# Mutating a nanobody against ribosomal protein L17

The target is 50S ribosomal protein L17.

Target sequence: MSYIHKKGFDSARRKMITRQQCSDLISYGQITTKLSCARSTQRYFEKLITLAKEDNLITKRKAYSIVLRTSKFTREELVKKLFEELAKKYKSRKGGYTRLLKTSEGSYLLQLV

Starting nanobody, numbered sequentially along the chain: EVQLVESGGGLVQPGGSLTLSCAASGFTSAGYSMAWYRQAPGKKRELVAGVFRDGSTIYMDSVKGRFTISRDNAKNSVYLQMNSLRAEDTAVYYCAAFSEPNGDLEIAYWGQGTLVTVSS

Computed backbone of the complex, before any changes:
Amino acid sequence: MSYIHKKGFDSARRKMITRQQCSDLISYGQITTKLSCARSTQRYFEKLITLAKEDNLITKRKAYSIVLRTSKFTREELVKKLFEELAKKYKSRKGGYTRLLKTSEGSYLLQLV
Amino acid sequence: EVQLVESGGGLVQPGGSLTLSCAASGFTSAGYSMAWYRQAPGKKRELVAGVFRDGSTIYMDSVKGRFTISRDNAKNSVYLQMNSLRAEDTAVYYCAAFSEPNGDLEIAYWGQGTLVTVSS
């Protein structure tokens, strides 16, 4: 009798959700999601901004491995926005690049500062 | 004792205007992001508008262009100017203050609410 393959499935799905939400955050400046997803995405995204502050081949390759296309932008366009717009915007800021705000029961807005 | 006290609610005709006030006491509101929420009968409490510590604002689509949030740090107060009111704006309006534990905005304090009724 097969067991639920919860751990592996949940981890892969959670990573994919987080990557897509980070990409949407670059693309649209904000997302609406549930708290658990919002906190994971927030933490991962702030590391992504910190990574992008150093613009070199290694950091670019890492960003390409994380960022996905969105309905509005290709992966390449989003990586360009990350390095050329967002990383420069937050260059002097040490963390705190996003804020999380409850919109209704079970719904949260994660937004670029 | 920390309090948020809303006032200015009442009965108004469609197309009318109201100004809601939220007076903070027991803390300095300038160190907090502030927001207005509302709850209509039988519905979930929902964000209406927010004003952050850096002065930036946010509005839900349902009120954008009609409502204006502002703050007066010297008076320790937050305001919501509501114009072009509609029946669907009928709700109890709540003021909220956010703290930033661990970098997240979390509601630290709620007000008691003020009723706005938009009716002919």
């Amino acid at each position: 009798m097969s067991y639920i393959h919860k751990k592996g499935f949940d981890s892969a799905r959670r990573k994919m959700i987080t990557r897509q939400q980070c990409s949407d955050l670059i693309s649209y400046g904000q997302i609406t999601t549930k708290l658990s997803c919002a906190r994971s995405t927030q933490r991962y995204f702030e590391k992504l901004i910190t990574l992008a502050k150093e613009d070199n081949l290694i950091t670019k390759r890492k960003a390409y491995s994380i960022v996905l296309r969105t309905s509005k932008f290709t992966r390449e366009e989003l990586v360009k926005k990350l390095f050329e717009e967002l990383a420069k915007k937050y260059k002097s800021r040490k963390g705190g690049y996003t804020r999380l705000l409850k919109t209704s029961e079970g719904s949260y807005l994660l937004q670029l500062v | 004792e920390v309090q948020l006290v809303e006032s200015g609610g009442g009965l108004v005709q469609p197309g009318g205007s109201l100004t809601l006030s939220c007076a903070a006491s027991g803390f300095t509101s300038a160190g907090y992001s502030m927001a207005w929420y509302r709850q209509a009968p039988g519905k979930k409490r929902e964000l209406v508008a927010g004003v952050f510590r850096d002065g930036s604002t946010i509005y839900m689509d349902s009120v954008k262009g009609r409502f204006t949030i502002s703050r007066d740090n010297a008076k320790n107060s937050v305001y919501l100017q509501m114009n072009s009111l509609r029946a669907e704006d009928t709700a109890v309006y709540y003021c909220a203050a956010f703290s930033e534990p661990n970098g997240d905005l979390e509601i630290a304090y709620w007000g008691q609410g003020t009723l706005v009724t938009v009716s002919s």

All structures and effects on binding here come from computed models of the complex, not from measurements.

## Phe52 to Gly

What happens if Phe52, in the binder's CDR2, becomes Gly? The mutation is expected to hurt badly. The ring rests against the target's Arg99 and Leu101, and without it the nanobody cannot be placed reliably, which suggests that it serves as an anchor.

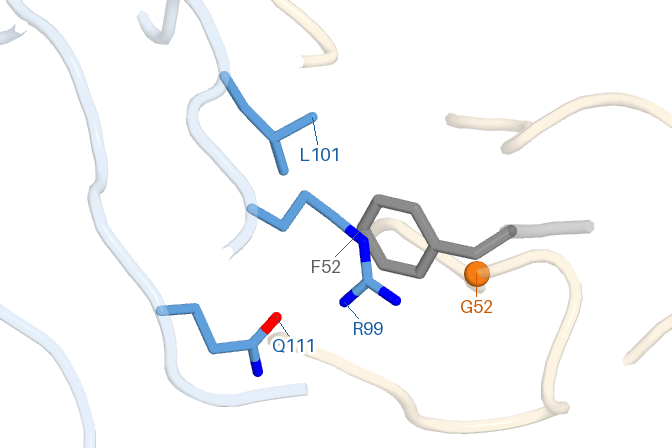
Phe52 to Gly, with the old side chain gray, the new residue orange, and target Arg99, Leu101 and Gln111 blue. These views use one predicted model apiece and draw its polar contacts as dashes; some don't hold up in repeat predictions, and the text doesn't count them.

## Asp104 to Asn

How does Asp104 to Asn fare in CDR3? It is expected to help, and this design becomes the template, the basis for further mutation.

Asp forms a salt bridge with target Arg39 and a hydrogen bond with Gln42. Asn gives up the bridge, keeps the bond and settles against target Leu100, while binder Leu47 loses touch with target Leu101. An amide may cost less to draw out of water than a carboxylate.

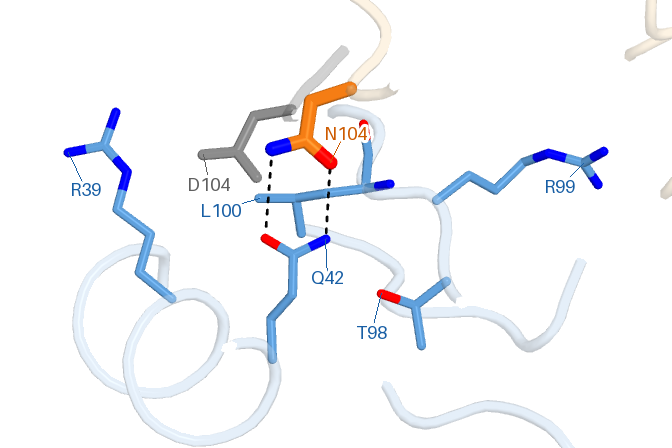
Asp104 to Asn, near target Arg39, Gln42 and Leu100.

## Ile58 to Leu

What comes of moving a methyl branch, with Ile58 to Leu in CDR2? The prediction is that it helps, so Leu58 joins the template. Ile touches target Leu109, whereas Leu reaches Leu101 as well, probably fitting this hydrophobic patch more closely.

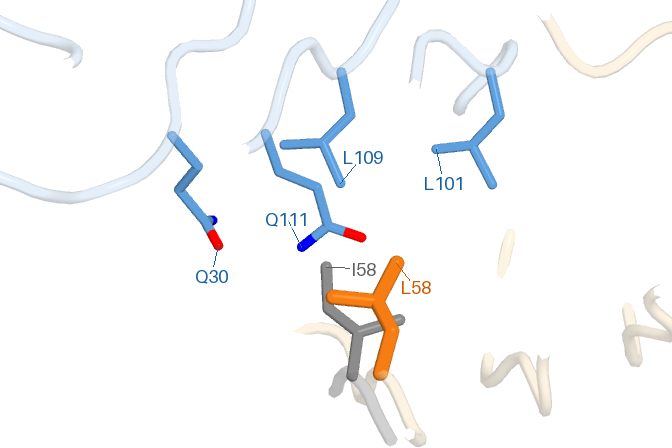
Ile58 to Leu, beside target Leu101 and Leu109.

## Phe52 to Gln

What does Phe52 to Gln do? It is expected to hurt severely. Gln still meets target Arg99 but misses Leu101, and binder Asp54 loses its salt bridge to Arg99. New contacts from binder Leu47 and Asn104 do not compensate. The ring may both cover the leucine and position the arginine.

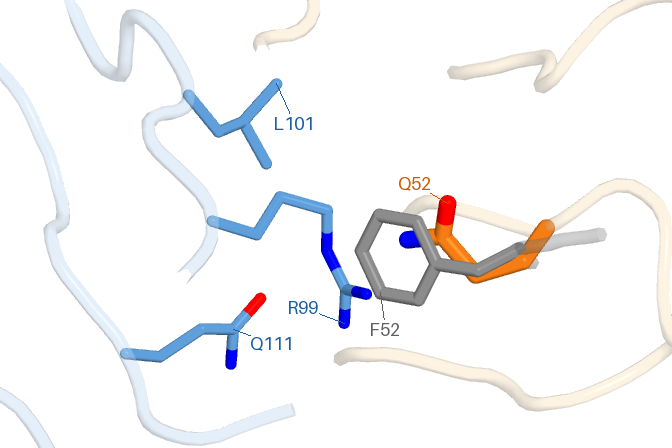
Phe52 to Gln, with target Arg99, Leu101 and Gln111.

## Leu58 to Trp

And a larger side chain, Leu58 to Trp? Little change is predicted, so Leu stays. Trp keeps the contact with target Leu109 and trades Leu101 for a hydrogen bond to Gln30, while binder Leu47 regains Leu101. The gains and the loss seem to cancel.

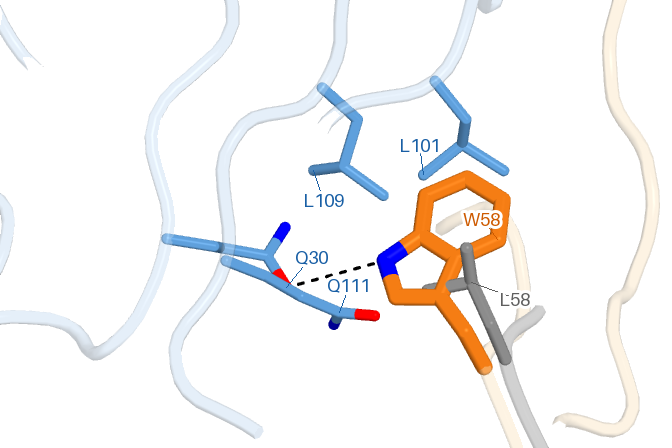
Leu58 to Trp, among target Gln30, Leu101 and Leu109.

## Asn102 to Asp

What follows when Asn102 to Asp adds negative charge to CDR3? Predicted binding stays about level, and the template is kept. Neither residue holds a lasting contact with the target.

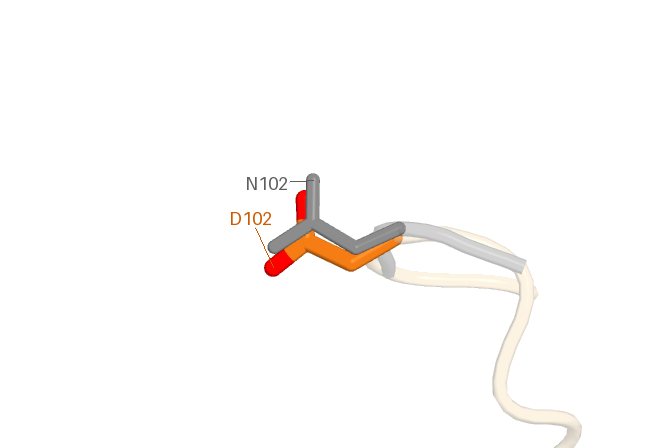
Asn102 to Asp, with no target residue close enough to draw.

## Met34 to Arg

How about Met34 to Arg, in CDR1? This round is expected neither to help nor to hurt, and Met remains. Neither side chain engages the target consistently, so the new charge has no steady partner there.

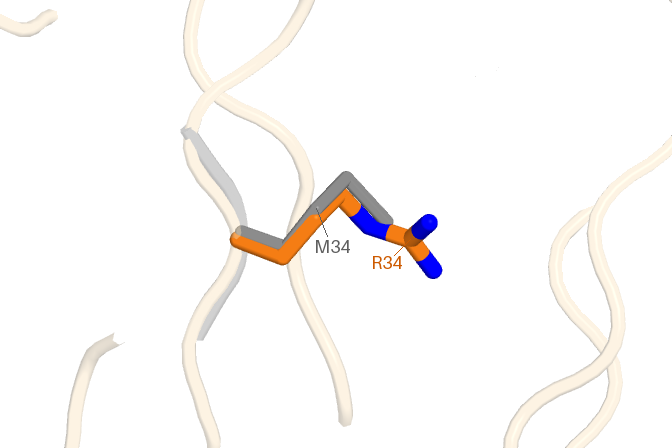
Met34 to Arg, with no target residue within drawing range.

## Ser56 to Ala

What if Ser56 to Ala removes a hydroxyl from CDR2? No real difference is expected, and Ser is retained. Both residues only graze target Arg99 here, so the hydroxyl appears to contribute little.

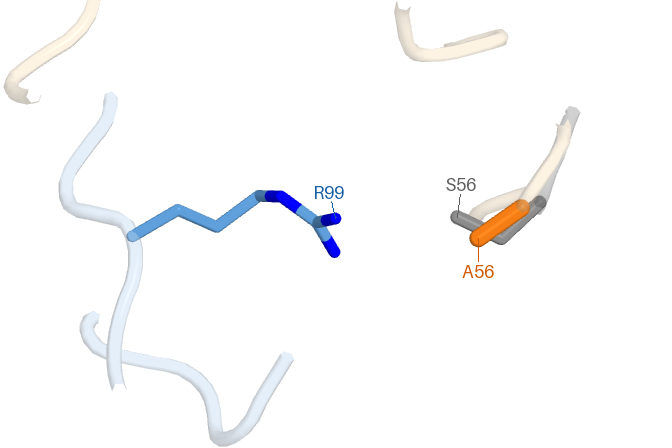
Ser56 to Ala, next to target Arg99.

## Asp54 to Gln and Leu105 to Tyr

How do Asp54 to Gln in CDR2 and Leu105 to Tyr in CDR3 work together? The pair is expected to hurt.

Gln54 forfeits the salt bridge to target Arg99. Tyr105 keeps Leu's backbone hydrogen bond to target Leu100 and its contact with Leu101, and also leans on Arg99 and Leu100. However, binder Phe52 loses target Leu101, and binder Asn104 loses Gln42 and Leu100. The missing charge, the added bulk or both could be responsible.

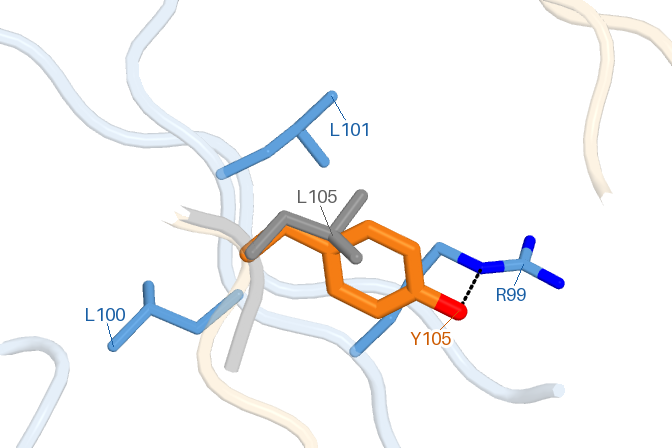
Leu105 to Tyr, against target Arg99, Leu100 and Leu101.

## Leu105 to Val

What about shortening that side chain, Leu105 to Val? The models indicate that it hurts greatly. Val touches target Leu100 but loses the backbone bond to it and the contact with Leu101. Binder Asn104 also lets go of target Gln42, although binder Ser56 gains a bond to Arg99. Branching close to the backbone may seat the loop differently.

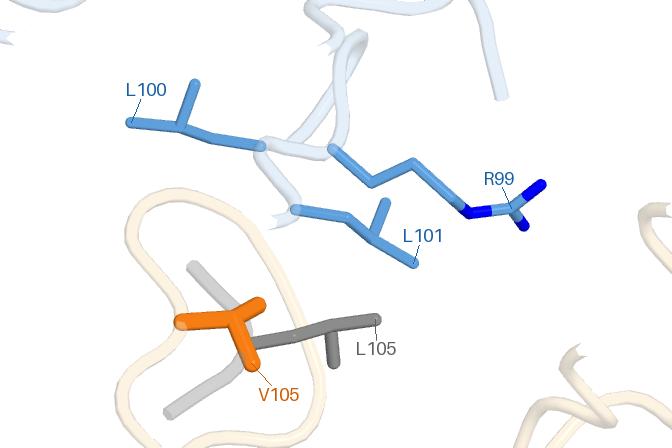
Leu105 to Val, with target Arg99, Leu100 and Leu101.

## Leu105 to Asp and Glu106 to Asp

Where do Leu105 to Asp and Glu106 to Asp take CDR3? Together they are expected to hurt a great deal.

Asp105 forms a salt bridge with target Arg39 and touches Tyr108, abandoning the backbone bond to Leu100 and the contact with Leu101. Asp106 loses Glu's faint contact with Arg39. As with Val, lost backbone pairing is a plausible cause, though these mutations cannot be judged separately.

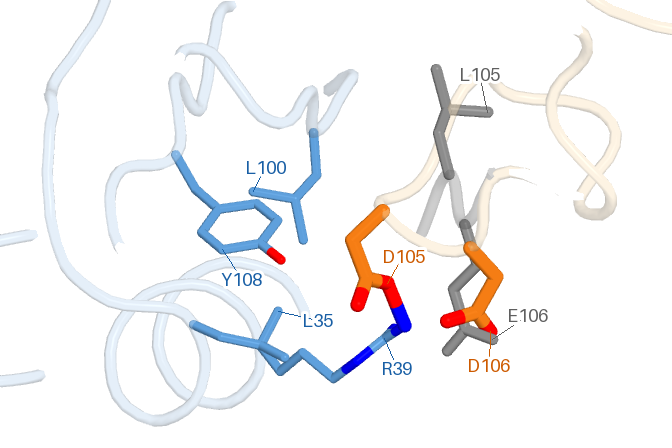
Leu105 to Asp and Glu106 to Asp, with the old binder laid onto the new pose near target Arg39, Leu100 and Tyr108.

## Phe52 to Lys

How does the complex respond to Phe52 to Lys? This is predicted to hurt heavily. No dependable placement emerges, so Lys has no contacts to interpret. A flexible cation is presumably a poor substitute for a ring beside the target's positive Arg99 and nonpolar Leu101.

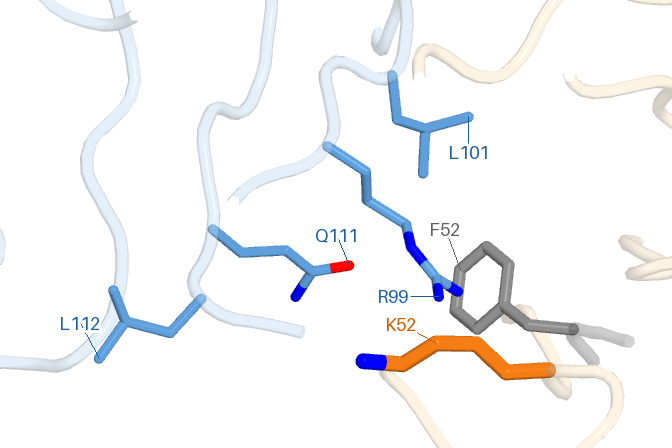
Phe52 to Lys, near target Arg99, Leu101 and Gln111.

## Pro101 to Arg and Asn102 to Asp

What if CDR3 takes both Pro101 to Arg and Asn102 to Asp? The combination is expected to help, and both enter the template.

Like Pro, Arg101 makes no stable target contact, and Asp102 only brushes target Gln42. The backbone of binder Gly103 now bonds to Gln42, while binder Asn104 loosens from Gln42 and Leu100, and binder Leu105 leaves target Leu101. Since Asp102 alone changes little, the mutation at 101 seems necessary, perhaps because removing proline lets the loop resettle.

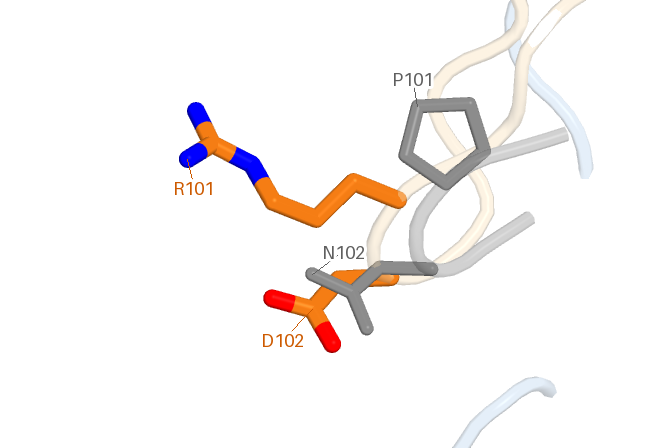
Pro101 to Arg and Asn102 to Asp, with no target residue near enough to show.

## Asn104 to Arg

What does Asn104 to Arg do in this loop? Expected binding hardly moves, so Asn stays. Asn now only skims target Arg39, Gln42 and Leu100, and Arg brings a like charge near Arg39. The contacts do not explain why that is tolerated.

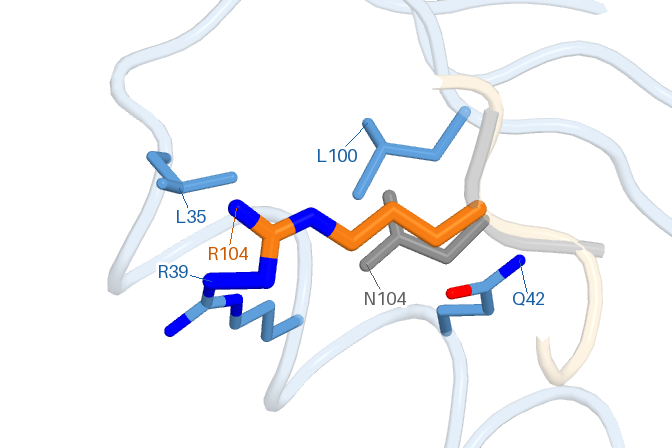
Asn104 to Arg, beside target Arg39, Gln42 and Leu100.

## Leu58 to Arg and Gly103 to Leu

What results from Leu58 to Arg in CDR2 with Gly103 to Leu in CDR3? This round is expected to hurt sharply.

Arg58 leaves target Leu101 and Leu109 for Gln111 and the backbone of Leu112, with its charge close to Arg99. Leu103 keeps Gly's backbone bond to target Leu100, loses the one to Gln42, and touches Gly96, Thr98, Arg99 and Val113. Repulsion and lost hydrophobic cover may outweigh the added contacts, but neither mutation is tested alone.

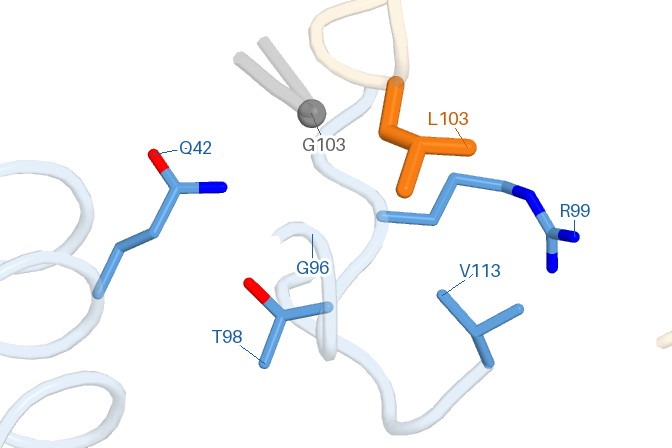
Gly103 to Leu, among target Gln42, Gly96, Thr98, Arg99 and Val113.

## Asp54 to Tyr and Phe98 to Leu

How does Asp54 to Tyr combine with Phe98 to Leu, in CDR3? The prediction is that they hurt. Tyr54 cannot replace the salt bridge to target Arg99, and Leu98 scarcely reaches target Leu101, where Phe rests. Either loss could matter, even though binder Leu105 regains Leu101.

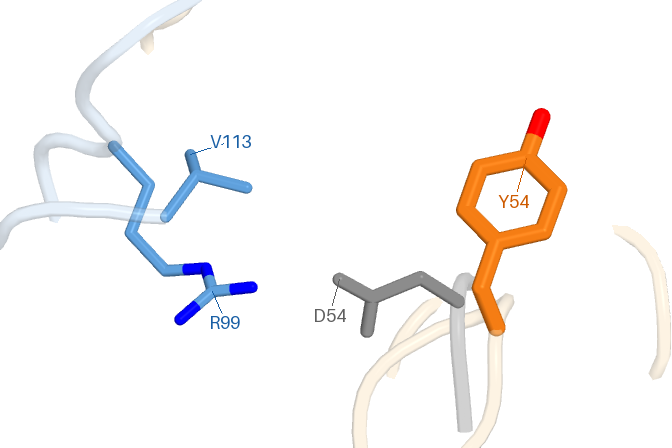
Asp54 to Tyr, with target Arg99 and Val113.

## Ser29 to Phe and Phe98 to Ile

And Ser29 to Phe in CDR1, paired with Phe98 to Ile? They are expected to hurt badly. Binder position 29 has no persistent target contact either way. Ile98 still meets target Leu101, which binder Leu58 loses and Leu105 regains. Packing around Leu101 may be disturbed, but the contacts do not account for so large a drop, and Phe29 may share the blame.

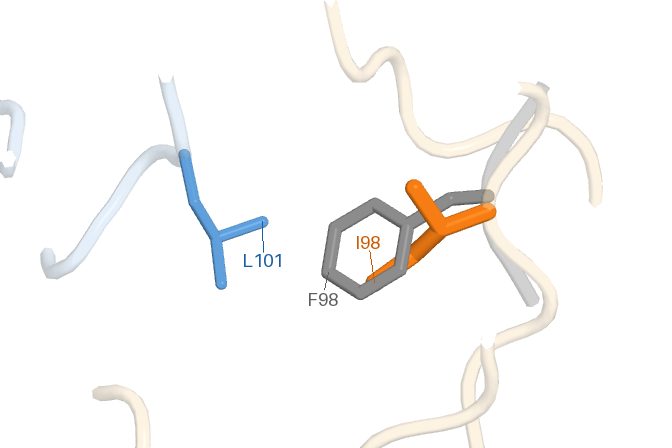
Phe98 to Ile, against target Leu101.

## The resulting design and what the target wants

The best design carries Ile58 to Leu, Pro101 to Arg, Asn102 to Asp and Asp104 to Asn. Together they are expected to help greatly relative to the start, and the interface is modelled with confidence.

Final sequence: EVQLVESGGGLVQPGGSLTLSCAASGFTSAGYSMAWYRQAPGKKRELVAGVFRDGSTLYMDSVKGRFTISRDNAKNSVYLQMNSLRAEDTAVYYCAAFSERDGNLEIAYWGQGTLVTVSS

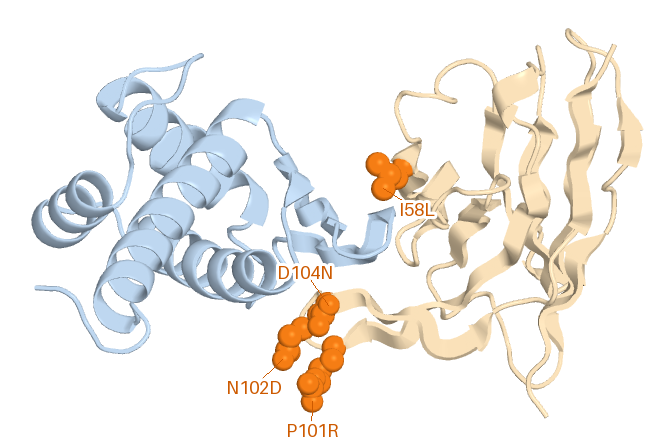
The final complex, with the target pale blue, the binder pale orange and the mutated side chains as orange spheres.

The predictions favor hydrophobic cover for target Leu101, supplied by binder Phe52, Leu58 and Phe98. The case for a ring is strongest at 52. Position 58, which also covers target Leu109, accepts Leu or Trp. An acidic Asp54 facing target Arg99 also seems favored, though the evidence for it and for Phe98 comes from paired mutations.

They also favor backbone pairing. Binder Gly103 and Leu105 bond to target Leu100, and Gly103 also to Gln42, in a loop that does better with Arg101 and Asp102 together and with Asn rather than Asp at 104. Framework Tyr37 and Leu47, never mutated, bond to the backbone of target Lys102 and Thr103, respectively.

The models argue against Gly, Gln or Lys at binder position 52 and Val at 105 and, less certainly, against charge at 58 or 105 and bulk at 103. They give no reason to chase a salt bridge with target Arg39 at the expense of hydrophobic fit and backbone hydrogen bonds.